User: The target is peptidase S1 from Marivivens, or possibly one domain of it: MAMSTAASACPDYNQYGAEYRYSGSDLYSARQFSVVAGGDNNLQSCGFKNNSGYVMTAPDFSFDLYKMGGFDVEISVLSNCDAMLLVNDANANWYYDDDSNGQADPKIRISGSDGYLDVWVGTYNGEYCDATLYLETF

The starting design is a 79-residue minibinder: QNARSSSELIAVRKMARRQGFSEEEVAMFSSAQLATGYEVYVEAHEKTEGEKGSLALVMQAFKATMQAFVEENKKKAKQ

Computed backbone of the complex, before any changes:
């Protein structure tokens, strides 16, 4: 059976990741999630020309956030590999971070918004590796 | 929570696309319809806060509301 390679895709926030529901106050203490970082989709082939990494098509997580007014939300990843973080917020804005510039593991801090916060945990080199995602409000 | 910002209305568009409404259907929602959808979403979360499994109920209430607006918009398009 021939595999269709035309199915190469890009991160798609209309697909579901693992779903969780939190208010801003629920996240005062960081929540932790195990994840396998990686994916088959090269961000540079998807219009993210200054952002390197490989992610799944669907988000790894889809956080349904409510009562986020007055909070910032922070998303970070801990891993033993060159992980990167891609986020699409409730307003469909994209955010990216990696540690290629000698910084700590990926971290994104943005204003909290009610709605879906979709998160991909990828790898810089296209490998798969175990990672931990942290989600916390301030 | 009385004002409806453009960010809140944009968030409802993303929610609707996620619930399976087409781009064309979402484009037809008025600001008032989007604001109602946002309030349904917020109110459903408040009523179900802390309850296991209630995310599906939040999204069902939202989806039912937006589906009714799709039908209303279809009727207007036939006039």
């Amino acid at each position: 059976m021939a595999m269709s390679t035309a199915a190469s895709a890009c991160p798609d926030y209309n697909q579901y990741g693992a779903e969780y529901r939190y208010s801003g106050s629920d996240l005062y203490s960081a929540r932790q999630f195990s994840v396998v970082a990686g994916g088959d989709n090269n961000l540079q082939s998807c219009g993210f020309k200054n952002n390197s990494g490989y992610v799944m098509t669907a988000p790894d997580f889809s956080f349904d956030l409510y009562k986020m007014g007055g909070f910032d939300v922070e998303i970070s990843v801990l891993s033993n590999c060159d992980a990167m973080l891609l986020v699409n917020d409730a307003n469909a804005n994209w955010y990216y971070d990696d540690d290629s510039n000698g910084q700590a593991d990926p971290k994104i801090r943005i204003s909290g918004s009610d709605g879906y916060l979709d998160v991909w945990v990828g790898t810089y080199n296209g490998e798969y590796c175990d990672a931990t995602l942290y989600l916390e409000t301030f | 929570q009385n004002a409806r910002s453009s960010s809140e209305l944009i968030a409802v568009r993303k929610m609707a696309r996620r619930q399976g409404f087409s781009e064309e259907e979402v484009a037809m929602f008025s600001s008032a319809q989007l604001a109602t959808g946002y309030e349904v979403y917020v109110e459903a979360h408040e009523k179900t806060e802390g309850e296991k499994g209630s995310l599906a109920l939040v999204m069902q209430a939202f989806k039912a509301t937006m589906q009714a607006f799709v039908e209303e918009n279809k009727k207007k398009a036939k006039q």

Where does it sit on the target?

Expert: It lies across several strands and their neighbouring loops. Binder helix 1 runs past target A90 and N91, and directs K14 and R18 toward target D118, near the target tyrosines Y13, Y16 and Y116. Helix 3 and the following loop meet target R21, D64, Y66 and K67, while helix 4 reaches target E19, R21, D64 and Y116. All structures and binding changes here are computed predictions, not measurements.

User: Take that design as the baseline, and let any better candidate succeed it. What does R18->K in helix 1 do?

Expert: The replacement is predicted to be helpful. Arginine forms salt bridges with target E19 and D118 and a hydrogen bond with S62. Lysine gives up E19 and S62, keeps D118 and hydrogen-bonds to the backbone of target Y13 and Q15. Its compact charged tip may fit better between that loop and the aspartate. K18 joins the baseline.

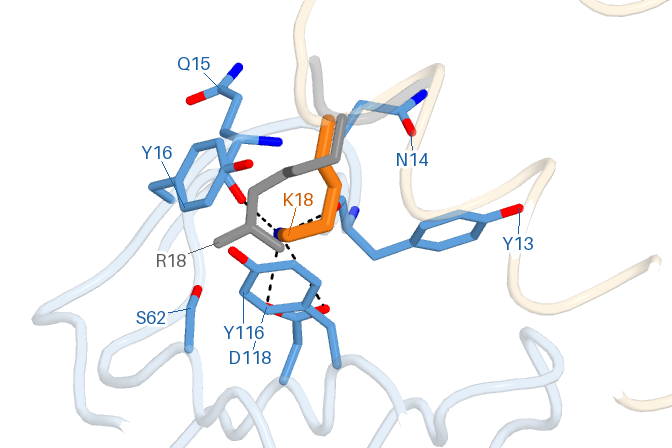
R18->K, with the old side chain gray, the new one orange and target residues blue, including Y13, Q15, S62 and D118. Throughout, dashed lines are the polar contacts of just the one model drawn; the text goes by what most predictions agree on, which may be fewer bonds.

User: What about K18->F at the same position?

Expert: The modelled interaction gets much weaker. This candidate cannot be placed reliably on the target, so there are no new contacts to interpret. Phenylalanine can supply neither the salt bridge to target D118 nor lysine's side-chain hydrogen bonds, which is a plausible cause. K18 stays.

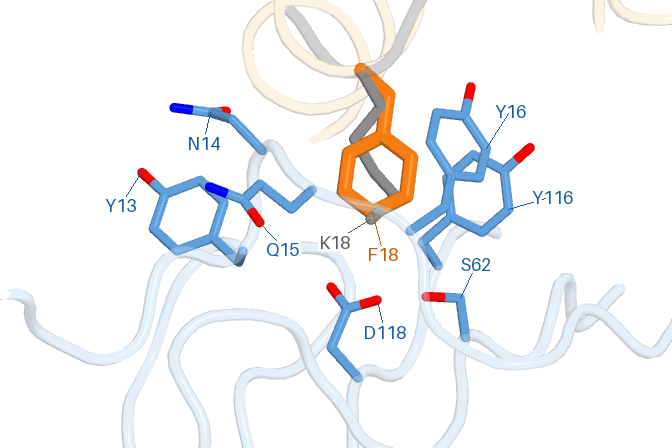
K18->F, shown with target residues including Y13, Y16, Y116 and D118.

User: How does M59->K in helix 4 fare?

Expert: It is expected to enhance affinity. Methionine rests against target Y116, whereas lysine lies against target Y16 and forms a salt bridge with E19. Elsewhere, binder Y38 gains a hydrogen bond to target D114, and binder K18 and Q19 lose theirs to target Y16. Giving the acidic E19 a partner probably accounts for the gain, and K59 is carried forward.

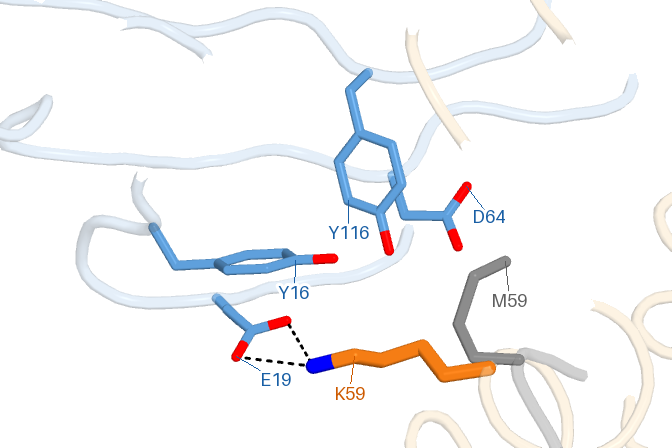
M59->K beside target Y16, E19, D64 and Y116.

User: And S7->K, early in helix 1?

Expert: The predicted effect is neutral. Both residues hydrogen-bond to target N91 through their own backbone, which needs no particular side chain. Lysine adds some packing against N91 without evident benefit, so the baseline keeps S7.

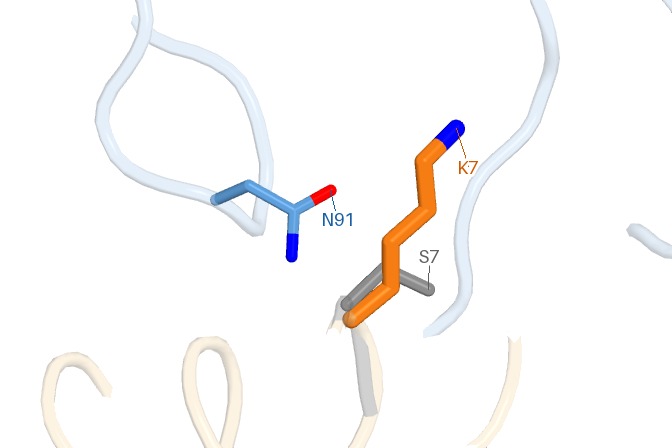
S7->K next to target N91.

User: What happens with R17->S in helix 1 together with S54->G in helix 4?

Expert: The modelled interaction gets stronger. R17 leans on target N14, while the small serine hydrogen-bonds to it. Glycine at 54 loses serine's hydrogen bond to target R21 and only grazes that residue, but binder L55 now packs against it. Binder K14 also gains contact with target A92, and K18 recovers its backbone hydrogen bond to target Y16. Smaller side chains may let the helices settle better, though neither replacement can be credited alone. Both enter the baseline.

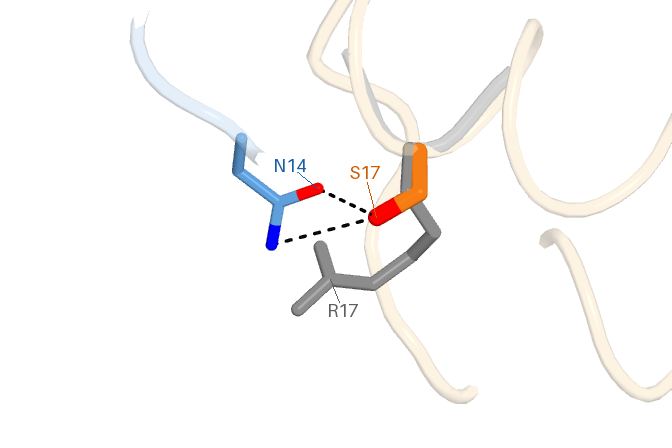
R17->S next to target N14.

User: What does K18->H do to this baseline?

Expert: It is computed to be unfavorable. Histidine still sits against target Y16 and Y116 and bonds to the backbone of Y13, but loses the Q15 backbone bond and the D118 salt bridge. Being shorter and mostly uncharged, it seems a poor substitute beside an aspartate. The baseline retains lysine.

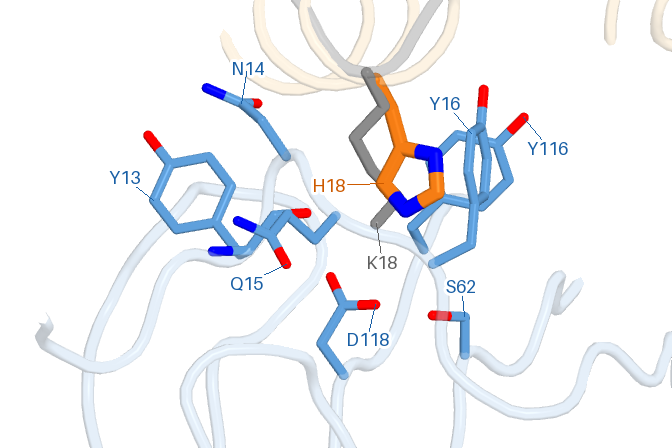
K18->H among target residues including Y13, Q15, Y16, Y116 and D118.

User: What about Y41->L in helix 3?

Expert: This is predicted to be harmless, though it brings no gain. Tyrosine packs against target D64 and hydrogen-bonds to it and to the backbone of L65 and G115, while leucine has no lasting contact with the target. Binder M15 and K18 pick up packing against target Y116 and Y13, respectively, but the contacts do not really explain why the loss costs so little. Y41 remains.

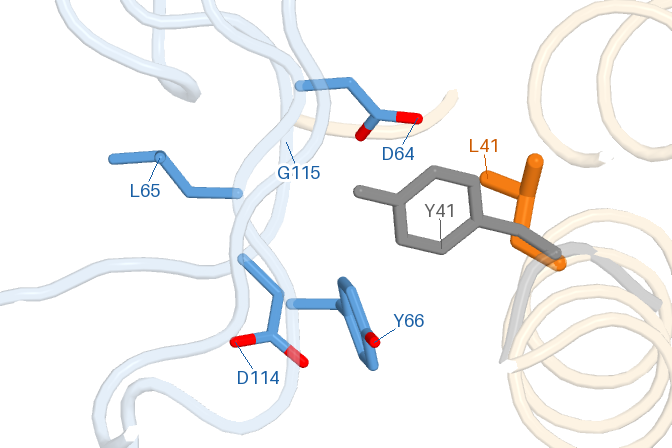
Y41->L with target D64, L65, Y66, D114 and G115.

User: How does K18->Y compare with the baseline?

Expert: It is expected to reduce affinity greatly. Tyrosine packs against target Y16, S62 and Y116 and hydrogen-bonds to E19 and S62. However, the D118 salt bridge and the bonds to the Y13 and Q15 backbone disappear, and binder S17 lets go of target N14. The ring's new contacts apparently cannot make up for a well-placed positive charge, so K18 is kept.

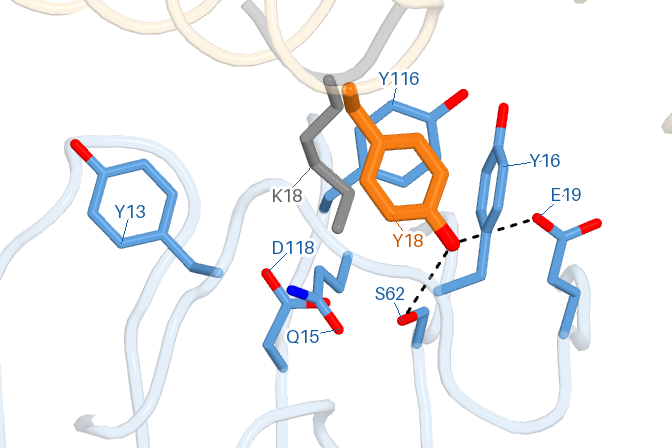
K18->Y amid target residues including Y16, E19, S62, Y116 and D118.

User: Suppose a candidate combines H45->L in helix 3 with K59->W in helix 4?

Expert: The predicted effect is strongly negative. H45 hydrogen-bonds to target R21 and D64 and packs against R21 and Y66, whereas leucine merely brushes target D114. Tryptophan trades lysine's contacts with target Y16 and E19 for a hydrogen bond to D64. Distant binder S7 and I10 also lose target N91, suggesting that the whole binder shifts. The damage cannot be divided between the replacements, and neither is adopted.

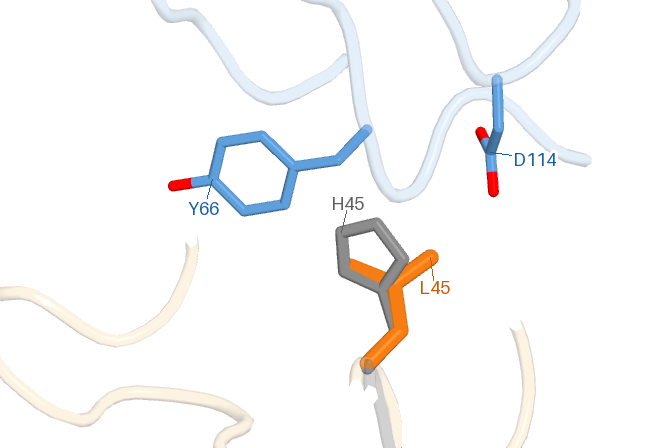
H45->L near target Y66 and D114, with the old binder laid onto the new pose.

User: And H45->F on its own?

Expert: That is predicted to be very harmful. Phenylalanine packs against target R21, D64 and Y66, and its backbone bonds to R21, but its ring cannot make histidine's hydrogen bonds. Binder Y41 also loses its bond to target G115, and binder E49 its salt bridge with target K67. The charged R21 and D64 probably need a polar neighbour here, so H45 stays.

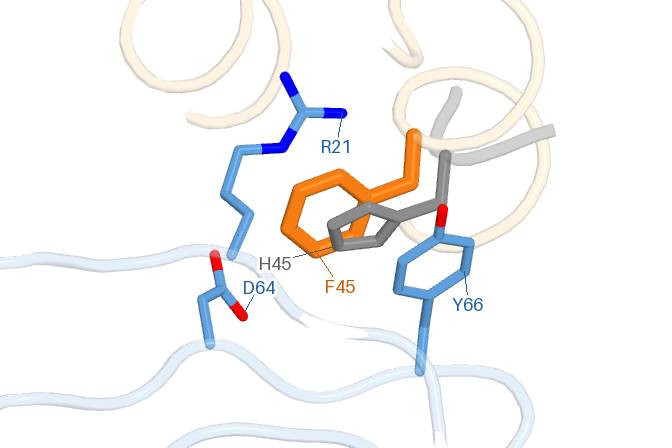
H45->F with target R21, D64 and Y66.

User: What comes of E46->D in helix 3 plus L55->N in helix 4?

Expert: The modelled interaction is about unchanged. Aspartate, although shorter, preserves glutamate's salt bridge with target K67. Asparagine keeps leucine's contact with target R21 but not with D64. The pair appears tolerable, and the baseline stays as it is.

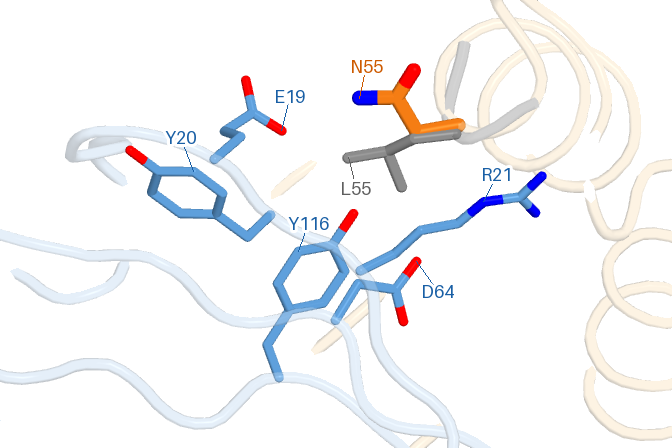
L55->N with target residues including E19, R21 and D64.

User: Does I10->V in helix 1 change anything?

Expert: It is computed to be neutral. Valine touches target N91 as isoleucine does, and binder K18 gains packing against target Y13. Isoleucine's extra carbon seems to matter little, and I10 is retained.

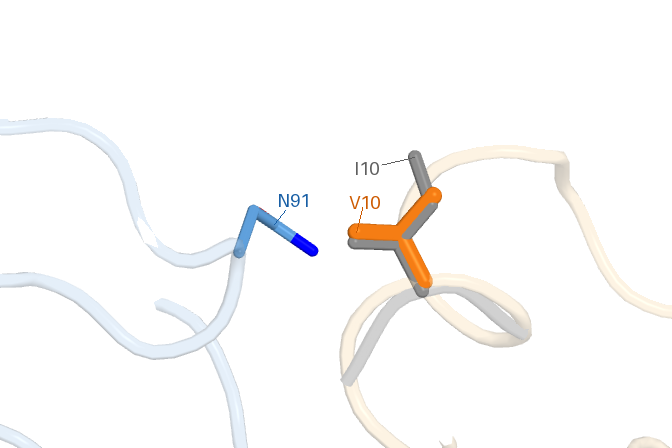
I10->V beside target N91.

User: How about Y41->N with L55->K?

Expert: Together they are expected to reduce affinity. Asparagine loses tyrosine's contacts with target D64, L65 and G115 and finds no stable alternative. Lysine stays against target R21 but leaves D64, reaching Y20 and the backbone of E19. Since Y41->L sheds the same contacts harmlessly, a positive charge beside target R21 is a reasonable suspect, but no candidate isolates it. Neither replacement is kept.

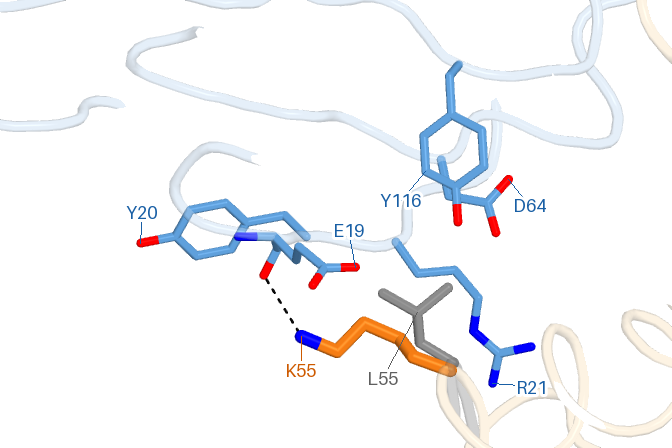
L55->K near target E19, Y20, R21, D64 and Y116.

User: What does K59->H do?

Expert: Predicted affinity stays about level. Histidine exchanges the salt bridge with target E19 and the packing against Y16 for hydrogen bonds to E19, D64 and Y116. Meanwhile, binder Y41 and H45 lose their hydrogen bonds to D64, so gains and losses may cancel. The baseline keeps K59.

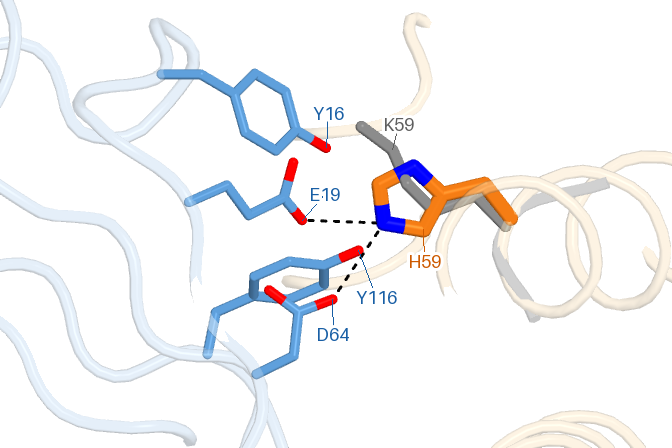
K59->H among target Y16, E19, D64 and Y116.

User: And K14->L in helix 1?

Expert: The modelled interaction gets weaker. K14 forms a salt bridge with target D118 and hydrogen-bonds to the N88 side chain and the backbone of N88, D89 and Y116. Leucine only rests against target N91 and A92. Losing that polar network is the likely cost, and K14 stays.

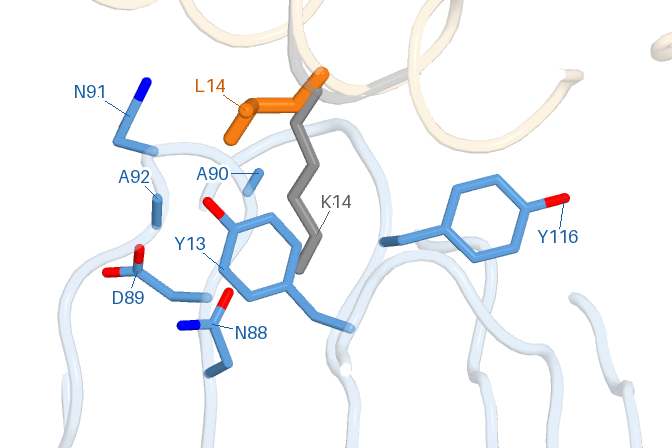
K14->L with target residues including N88, D89, N91, A92 and Y116.

User: What if K14->R and K18->R are made together?

Expert: The pair is computed to be highly unfavorable. Both arginines keep salt bridges with target D118, and R18 preserves lysine's other contacts while adding target S62. R14, however, loses target A92 and the backbone bonds to N88 and Y116. Binder S17 also loses its bond to target N14, and binder E49 comes close to the like-charged target D26. Charge alone seems insufficient, perhaps because arginine's broad tip fits less well. Each replacement's share is uncertain, and both lysines remain.

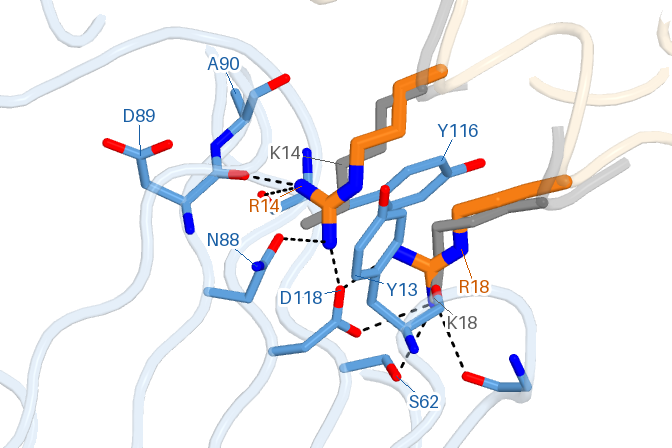
K14->R and K18->R with target residues including Y13, S62, N88, Y116 and D118.

User: What about Y41->R with E46->D, both in helix 3?

Expert: This candidate is predicted to be harmless but no better. Arginine swaps tyrosine's hydrogen bonds and packing for a salt bridge with target D64, and aspartate maintains the one with target K67. Both positions appear to allow some variety. The baseline is unchanged.

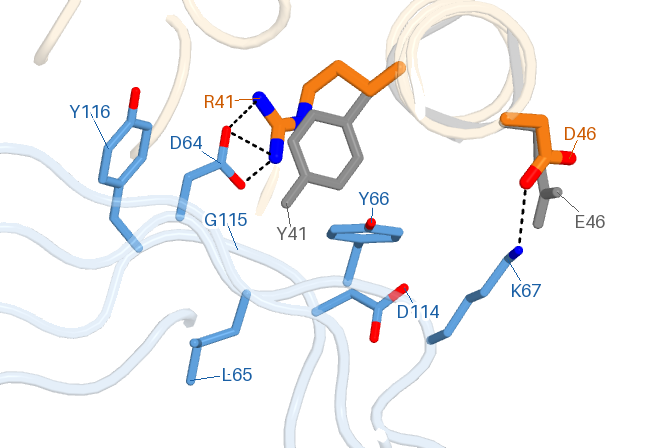
Y41->R and E46->D with target residues including D64, L65, K67 and G115.

User: Which design comes out best overall?

Expert: The one carrying R17->S, R18->K, S54->G and M59->K. Its interface is modelled with confidence, and its predicted binding is far better than the starting design's. Its sequence is: QNARSSSELIAVRKMASKQGFSEEEVAMFSSAQLATGYEVYVEAHEKTEGEKGGLALVKQAFKATMQAFVEENKKKAKQ

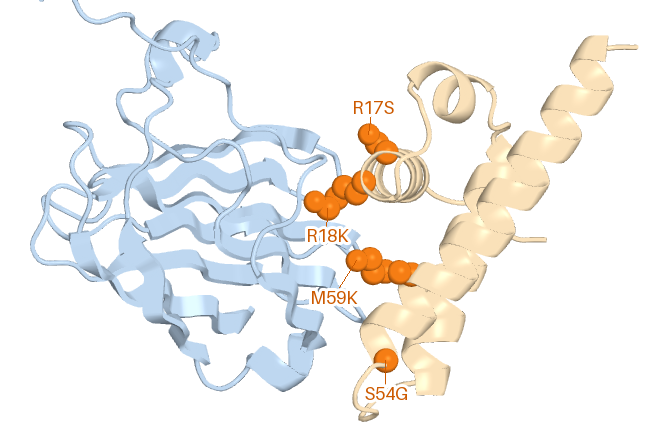
The whole final complex, with the target pale blue, the binder pale orange and side chains that differ from the start as orange spheres.

User: So what does this target want from a binder?

Expert: The predictions favor lysines at binder positions 14 and 18, each pairing with target D118 while hydrogen-bonding to nearby target backbone, and histidine at 45, linking target R21 and D64. At binder position 59 they favor a polar partner for target E19, with lysine and histidine about equal. Small residues at 17 and 54 are favored as a pair.

Binder positions 7, 10 and 41 look more forgiving, and either acidic residue at 46 can pair with target K67. The predictions argue against rings or arginine at 18, leucine at 14, arginines at both 14 and 18, and a nonpolar side chain at 45. Tryptophan at 59 and lysine at 55 are suspect too, though each appears only alongside another replacement.